# Editing a nanobody against a molybdopterin synthase sulfur carrier subunit

Target, the molybdopterin synthase sulfur carrier subunit from Chloroflexota: MNTQSNESKPANNRLDNYDSVTIELFGTARLLAGKNKISITYDNPTHLWELLRKLADIEPKLVGIVISNDRNSLTKSFILNLNGDRFVTDMNEVVVSGDNVLIFSSQSGG

Starting nanobody (numbered sequentially, without an antibody scheme): QVQLVESGGGLVQVGGSLRLSCVVSGSVSRMFLMGWYRQAPGKRREMVADIFGDGNTDYAGSVKGRFTISRDNAKKTSYLQMNNVKPEDTGVYYCRLLSGRDYWGQGTQVTVSS

All structures and outcomes here were computed rather than measured, and real binding may differ.

## Trial 1: Arg96Ser

Arg96, in the binder's CDR3 loop, formed a salt bridge with target Glu24 and lay against target Phe26. Arg96Ser was expected to lower affinity and was dropped. The model could not place the variant reliably, perhaps because serine lacks both the reach and the charge to pair with Glu24.

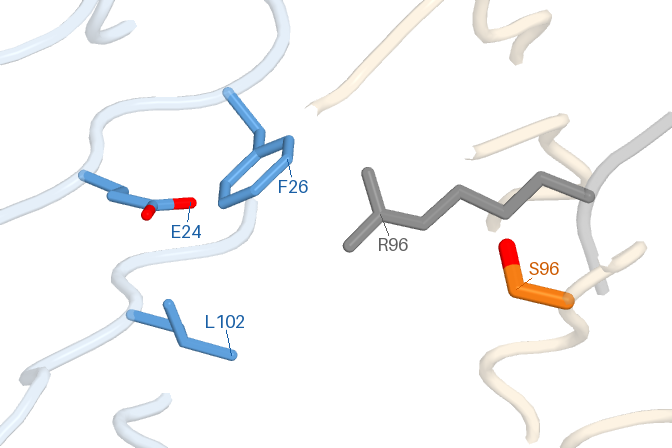
Arg96Ser near target Glu24, Phe26 and Leu102, with the old side chain gray, the new one orange and target residues blue. Throughout, dashed lines are the polar contacts of just the one model drawn; the text follows the consensus of the predictions, so the two can differ.

## Trial 2: Arg96Leu

Leucine next replaced the binder arginine that met target Glu24 and Phe26. Arg96Leu was a predicted loss for binding. Its placement was also uncertain, suggesting that a nonpolar surface for Phe26 could not substitute for the charge pair.

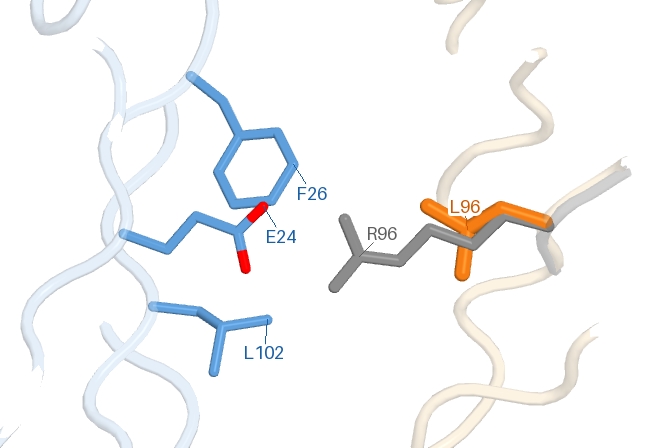
Arg96Leu near target Glu24, Phe26 and Leu102.

## Trial 3: Phe52Ala

Binder Phe52, in CDR2, rested on target Ser108. In the Phe52Ala variant, predicted binding was about as strong as in the starting design, which was retained.

Alanine only grazed target Gly27, and the binder shifted. Binder Arg30 gained hydrogen bonds to target Ser106 and Ser108, and binder Met31 to target Gly109. These may have offset the losses, which included the salt bridge to target Glu24.

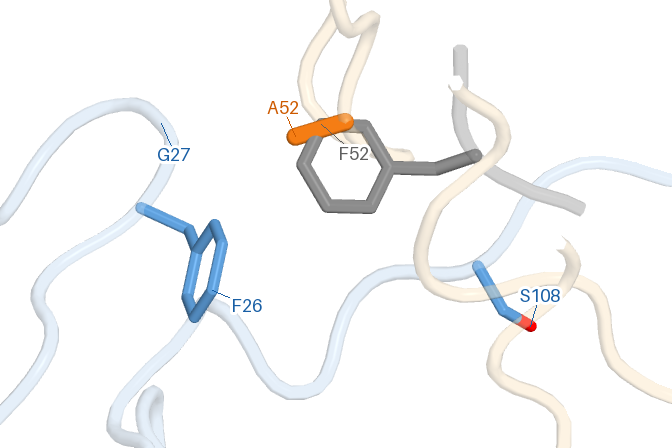
Phe52Ala near target Phe26, Gly27 and Ser108.

## Trial 4: Arg96Phe + Gly100Val

Both edits fell in the binder's CDR3, where Arg96 paired with target Glu24 and Gly100 made a backbone hydrogen bond with target Asp85. Together they were expected to lower affinity. No dependable complex emerged. The lost charge could account for this, although valine might also have restricted the loop.

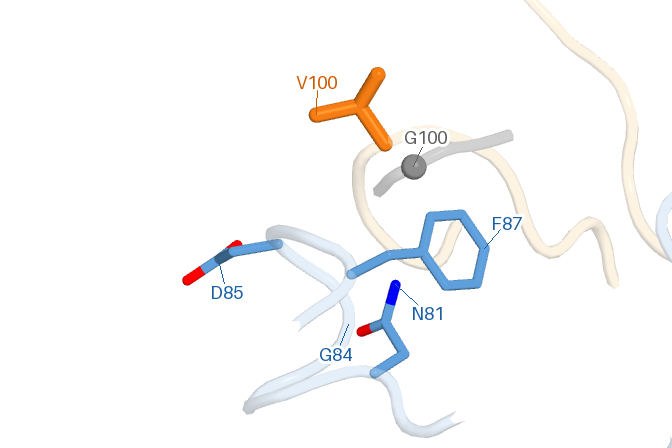
Gly100Val near target Asn81, Gly84, Asp85 and Phe87.

## Trial 5: Asp54Asn + Arg96Phe

Binder Asp54, in CDR2, brushed Gln107, Ser108 and Gly110 in the target's C-terminal tail, while binder Arg96 met target Glu24 and Phe26. The pair of edits was a computed loss for binding. The binding position was again unresolved. Neither edit was isolated, but removal of the arginine was the likelier cause.

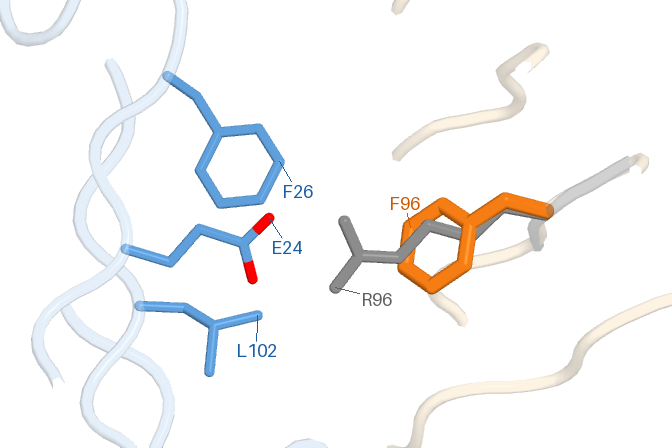
Arg96Phe near target Glu24, Phe26 and Leu102.

## Trial 6: Phe52Trp

Tryptophan enlarged the binder ring that lay on target Ser108. In the Phe52Trp variant, modelled binding was weaker than in the starting design. No credible arrangement was found. Since alanine had been tolerated, extra bulk may have been the difficulty.

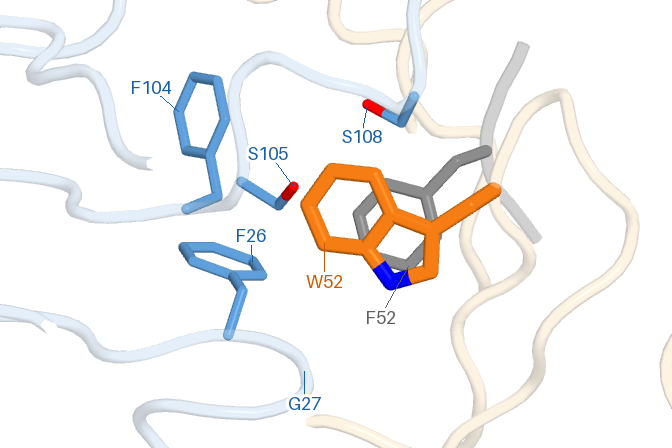
Phe52Trp near target Phe26, Phe104 and Ser108.

## Trial 7: Asp58Gly

Binder Asp58, in CDR2, lay against target Gly27, hydrogen-bonded to its backbone and formed a salt bridge with the target's helical Arg30. Asp58Gly was expected to lower affinity. The model failed to settle on a complex, plausibly because glycine could supply none of these side-chain interactions.

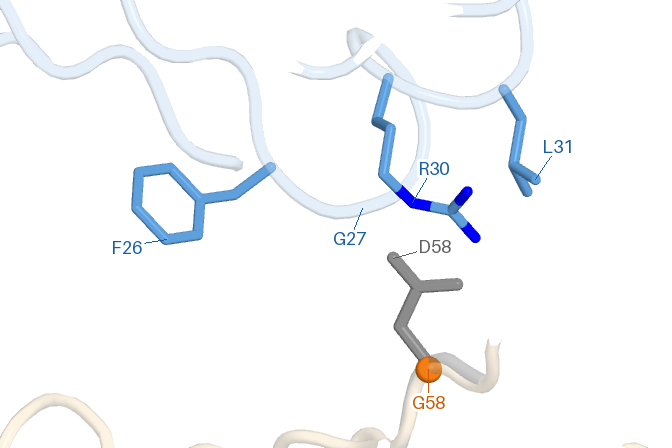
Asp58Gly near target Phe26, Gly27 and Arg30.

## Trial 8: Arg96His

Histidine replaced binder Arg96, the partner of target Glu24 and Phe26. Arg96His was a predicted loss for binding, so the starting design remained the best design so far. The variant could not be positioned with confidence. Histidine is shorter than arginine and mostly uncharged at neutral pH, which probably made it a poor match for glutamate.

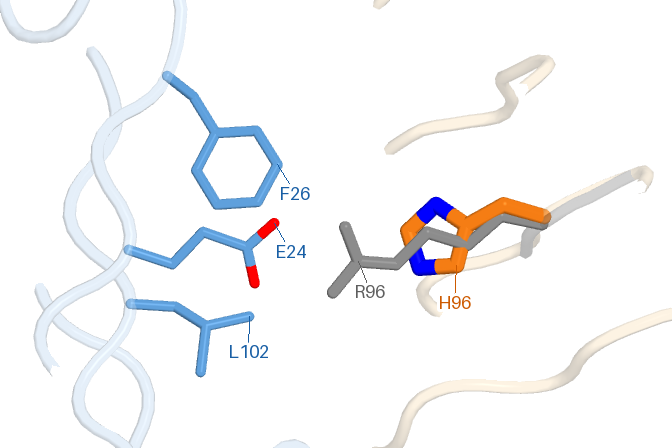
Arg96His near target Glu24, Phe26 and Leu102.

## Trial 9: Asp54Asn + Ser99Gly

Binder Asp54 skimmed the target's tail, and binder Ser99, in CDR3, had no consistent contact. With both edits, predicted binding was stronger than in the starting design, and both were carried forward.

Asn54 lightly touched target Ser108 and Gly109, as Gly99 did target Asn83 and Gly84. The binder moved, bringing its Phe52 onto target Phe26 and its Leu98 from target Phe104 to Leu102. Glycine's flexibility may have allowed this, but the edits were not tested separately.

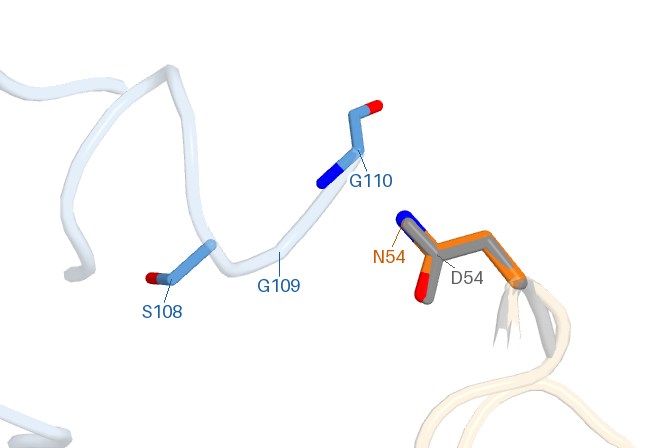
Asp54Asn near target Ser108, Gly109 and Gly110.

## Trial 10: Arg30Asn

After that shift, the binder's Arg30, in CDR1, lay against target Asp85, forming a salt bridge and a hydrogen bond to its backbone. Arg30Asn was expected to raise affinity and was kept. Asparagine hydrogen-bonded to the backbone of target Gly84 instead. A short polar group may have fitted this loop better, although the contacts alone did not explain the gain.

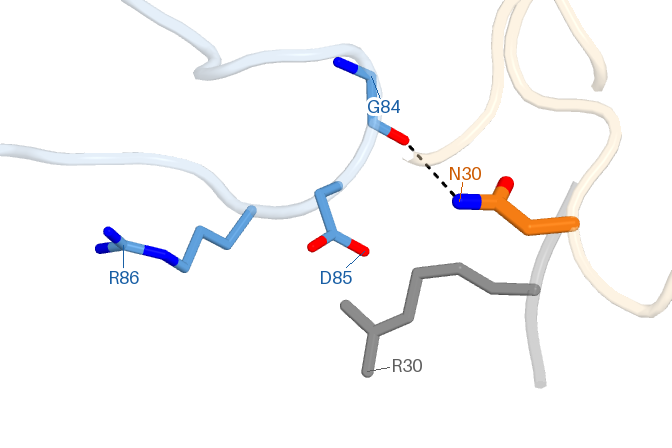
Binder Arg30Asn near target Gly84, Asp85 and Arg86.

## Trial 11: Asp102Leu

Binder Asp102, in CDR3, made only glancing contact with target Asn100. Asp102Leu was a modelled loss for binding. Leucine found no lasting partner. Binder Gly100 gained a hydrogen bond to target Asp85, while the binder's framework Met47 left target Arg30. A nonpolar side chain may have been ill-suited to this polar edge.

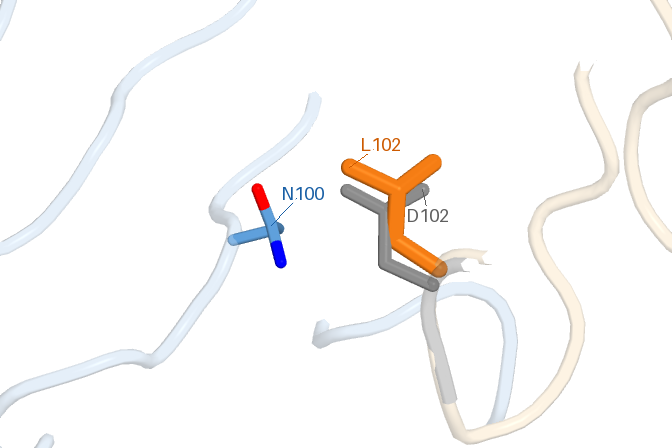
Binder Asp102Leu near target Asn100.

## Trial 12: Leu98Phe

Binder Leu98, in CDR3, sat against target Asn83, Gly84 and Leu102. In the Leu98Phe variant, computed binding was weaker than in the best design so far.

The ring touched target Asn83, Asn100 and Leu102. Binder Phe32 lost target Phe87, and binder Asp50 came near the like-charged target Glu24. The added bulk probably disturbed the surrounding fit.

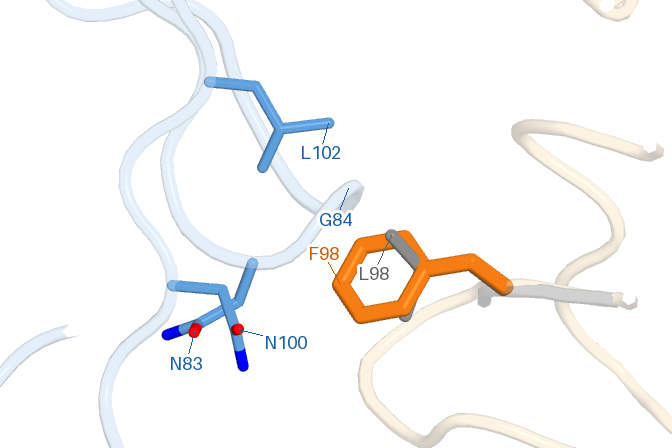
Leu98Phe near target Asn83, Gly84, Asn100 and Leu102.

## Trial 13: Phe52Tyr + Arg101His

Binder Phe52 now lay against target Phe26 and Phe104, whereas binder Arg101, in CDR3, had no stable partner. The combined edits were expected to lower affinity.

Tyr52 touched target Phe104 and Ser108, and His101 brushed target Gly84 and Asp85. The binder shifted, gaining a hydrogen bond from its Tyr37 to target Glu24 but pulling its Asn30 and Phe32 off target Gly84. Crowding by the hydroxyl would agree with the tryptophan result, though either edit could have been responsible.

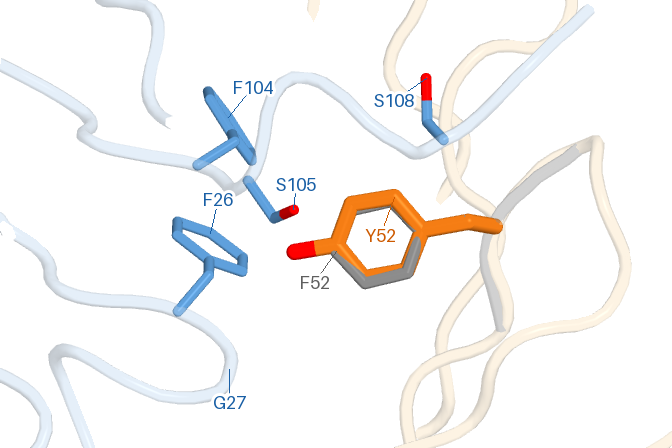
Phe52Tyr near target Phe26, Phe104 and Ser108.

## Trial 14: Asp50Val

Binder Asp50, in CDR2, rested on target Phe26. Asp50Val was a predicted gain for binding and joined the best design so far.

Valine kept that contact, and binder Met47 also reached Phe26. Binder Asp102 gained a hydrogen bond to target Asn100, and binder Arg96 no longer sat near the positive target Lys37. Covering an aromatic ring with valine probably avoided the cost of stripping water from a carboxylate.

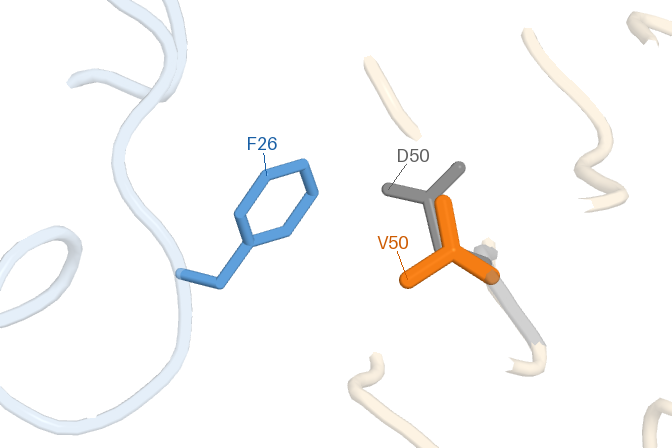
Asp50Val near target Phe26.

## Trial 15: Asp102Ser

Binder Asp102 now hydrogen-bonded to target Asn100. In the Asp102Ser variant, predicted binding was about as strong as in the best design so far, and the edit was not adopted. Serine made no regular contact, so the hydrogen bond appeared dispensable. Unlike leucine, it kept this edge polar, which may explain the difference.

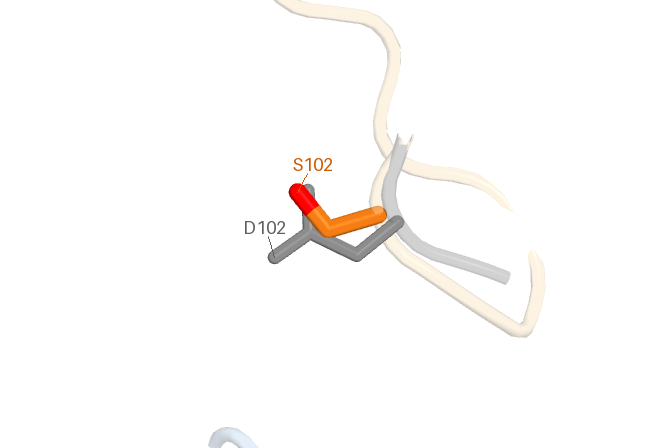
The binder's Asp102Ser edit, with no target residue close enough to be drawn.

## Trial 16: Leu33Arg

Binder Leu33, in CDR1, pressed against target Phe26. Leu33Arg was expected to lower affinity sharply. The model produced no trustworthy complex. A long, charged side chain was probably hard to accommodate within the nonpolar cluster around that ring.

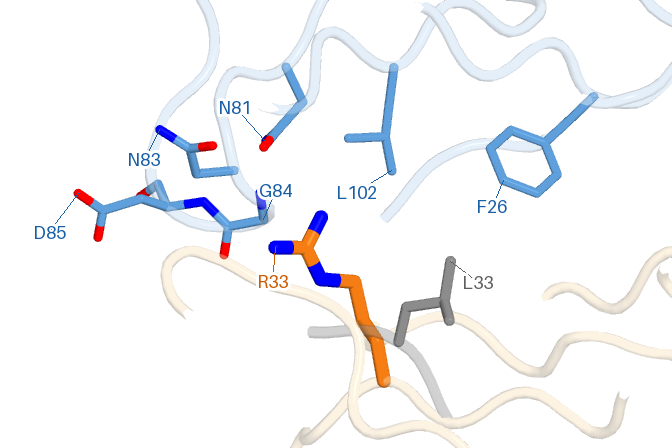
Leu33Arg near target Phe26, Asn81 and Leu102.

## Trial 17: Asn54Asp

Binder Asn54 now hydrogen-bonded to the backbone of target Gly109 and lay against Gly110. Restoring aspartate was predicted to make little difference to binding, and asparagine stayed.

Asp54 merely grazed target Gln107, and binder Asn56 lost its hold on target Ser108. These tail contacts therefore seemed to add little. The result also pointed to Ser99Gly as the source of the gain in trial 9, although the design had changed since.

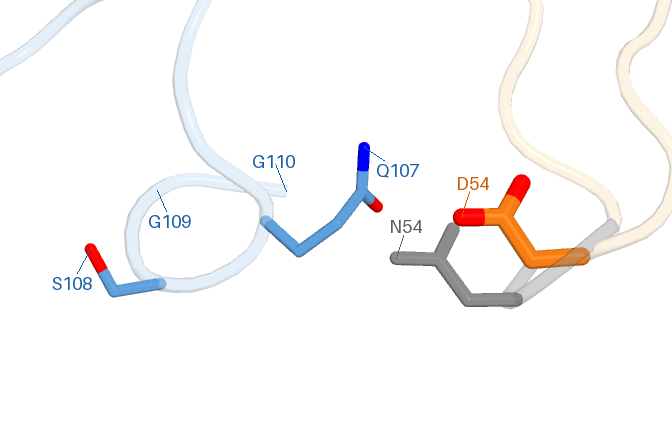
Asn54Asp near target Gln107, Ser108, Gly109 and Gly110.

## Trial 18: Phe32Ala

Binder Phe32, in CDR1, nestled among target Asn81, Gly84, Phe87, Leu102, Phe104 and Gly110. In the Phe32Ala variant, modelled binding was far weaker than in the best design so far.

Alanine retained only Gly84. New hydrogen bonds from binder Asn30 to target Asp85 and from binder Asn56 to target Ser105 apparently could not compensate for leaving a largely nonpolar site unfilled.

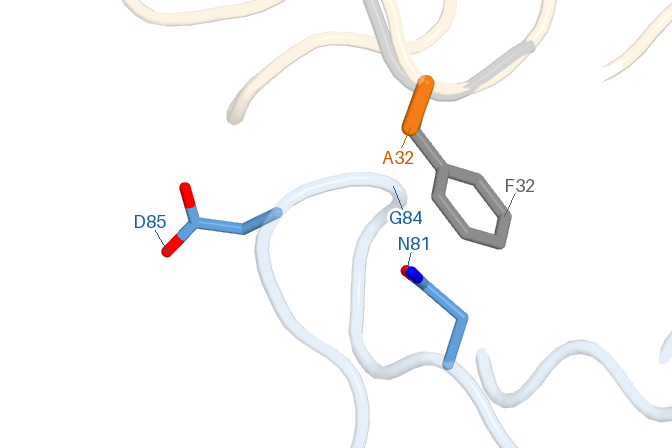
Phe32Ala near target Asn81, Gly84 and Asp85.

## Trial 19: Phe32Glu

Glutamate replaced the same binder ring, which sat among target Phe87, Leu102, Phe104 and their neighbours. Phe32Glu was expected to lower affinity, though less severely than alanine. It touched target Gly84 and Phe87 but missed Leu102 and Phe104. Its longer side chain probably filled part of the space, without matching the ring's broad nonpolar surface.

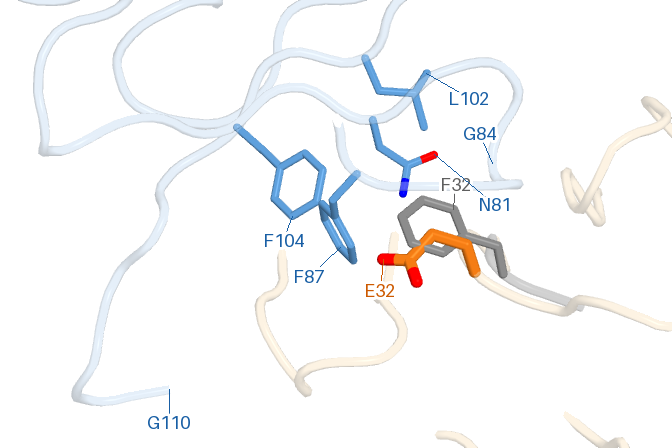
Phe32Glu near target Gly84, Phe87, Leu102 and Phe104.

## The final design

The best design overall came from trial 14 and carried Arg30Asn + Asp50Val + Asp54Asn + Ser99Gly. It was predicted to bind far better than the starting nanobody, and its interface was modelled with confidence.

Final sequence: QVQLVESGGGLVQVGGSLRLSCVVSGSVSNMFLMGWYRQAPGKRREMVAVIFGNGNTDYAGSVKGRFTISRDNAKKTSYLQMNNVKPEDTGVYYCRLLGGRDYWGQGTQVTVSS

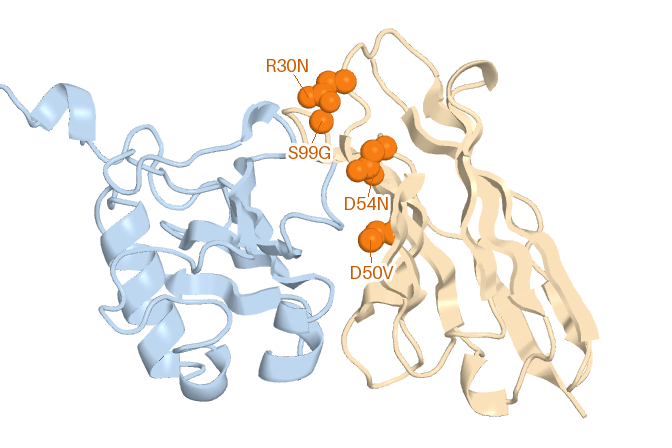
The final complex, with the target pale blue, the binder pale orange and side chains that differ from the start as orange spheres.

## What the target wants from a binder

The predictions favored nonpolar cover for the target's strands. Binder Phe32 supplied a large ring against target Phe87, Leu102 and Phe104, while binder Leu33, Met47, Val50 and Phe52 surrounded target Phe26. They also favored complementary charges, with binder Arg96 facing target Glu24 and binder Asp58 facing target Arg30.

Beside the target's Asn83 and Gly84 loop, the preferred binder residues were a short polar asparagine at 30, leucine at 98 and probably glycine at 99. Binder position 54 accepted asparagine or aspartate, and position 102 aspartate or serine.

The predictions argued against shrinking binder Phe32, placing charge at 32, 33 or 50, replacing Arg96 or Asp58, enlarging the side chains at 52 or 98, and putting leucine at 102.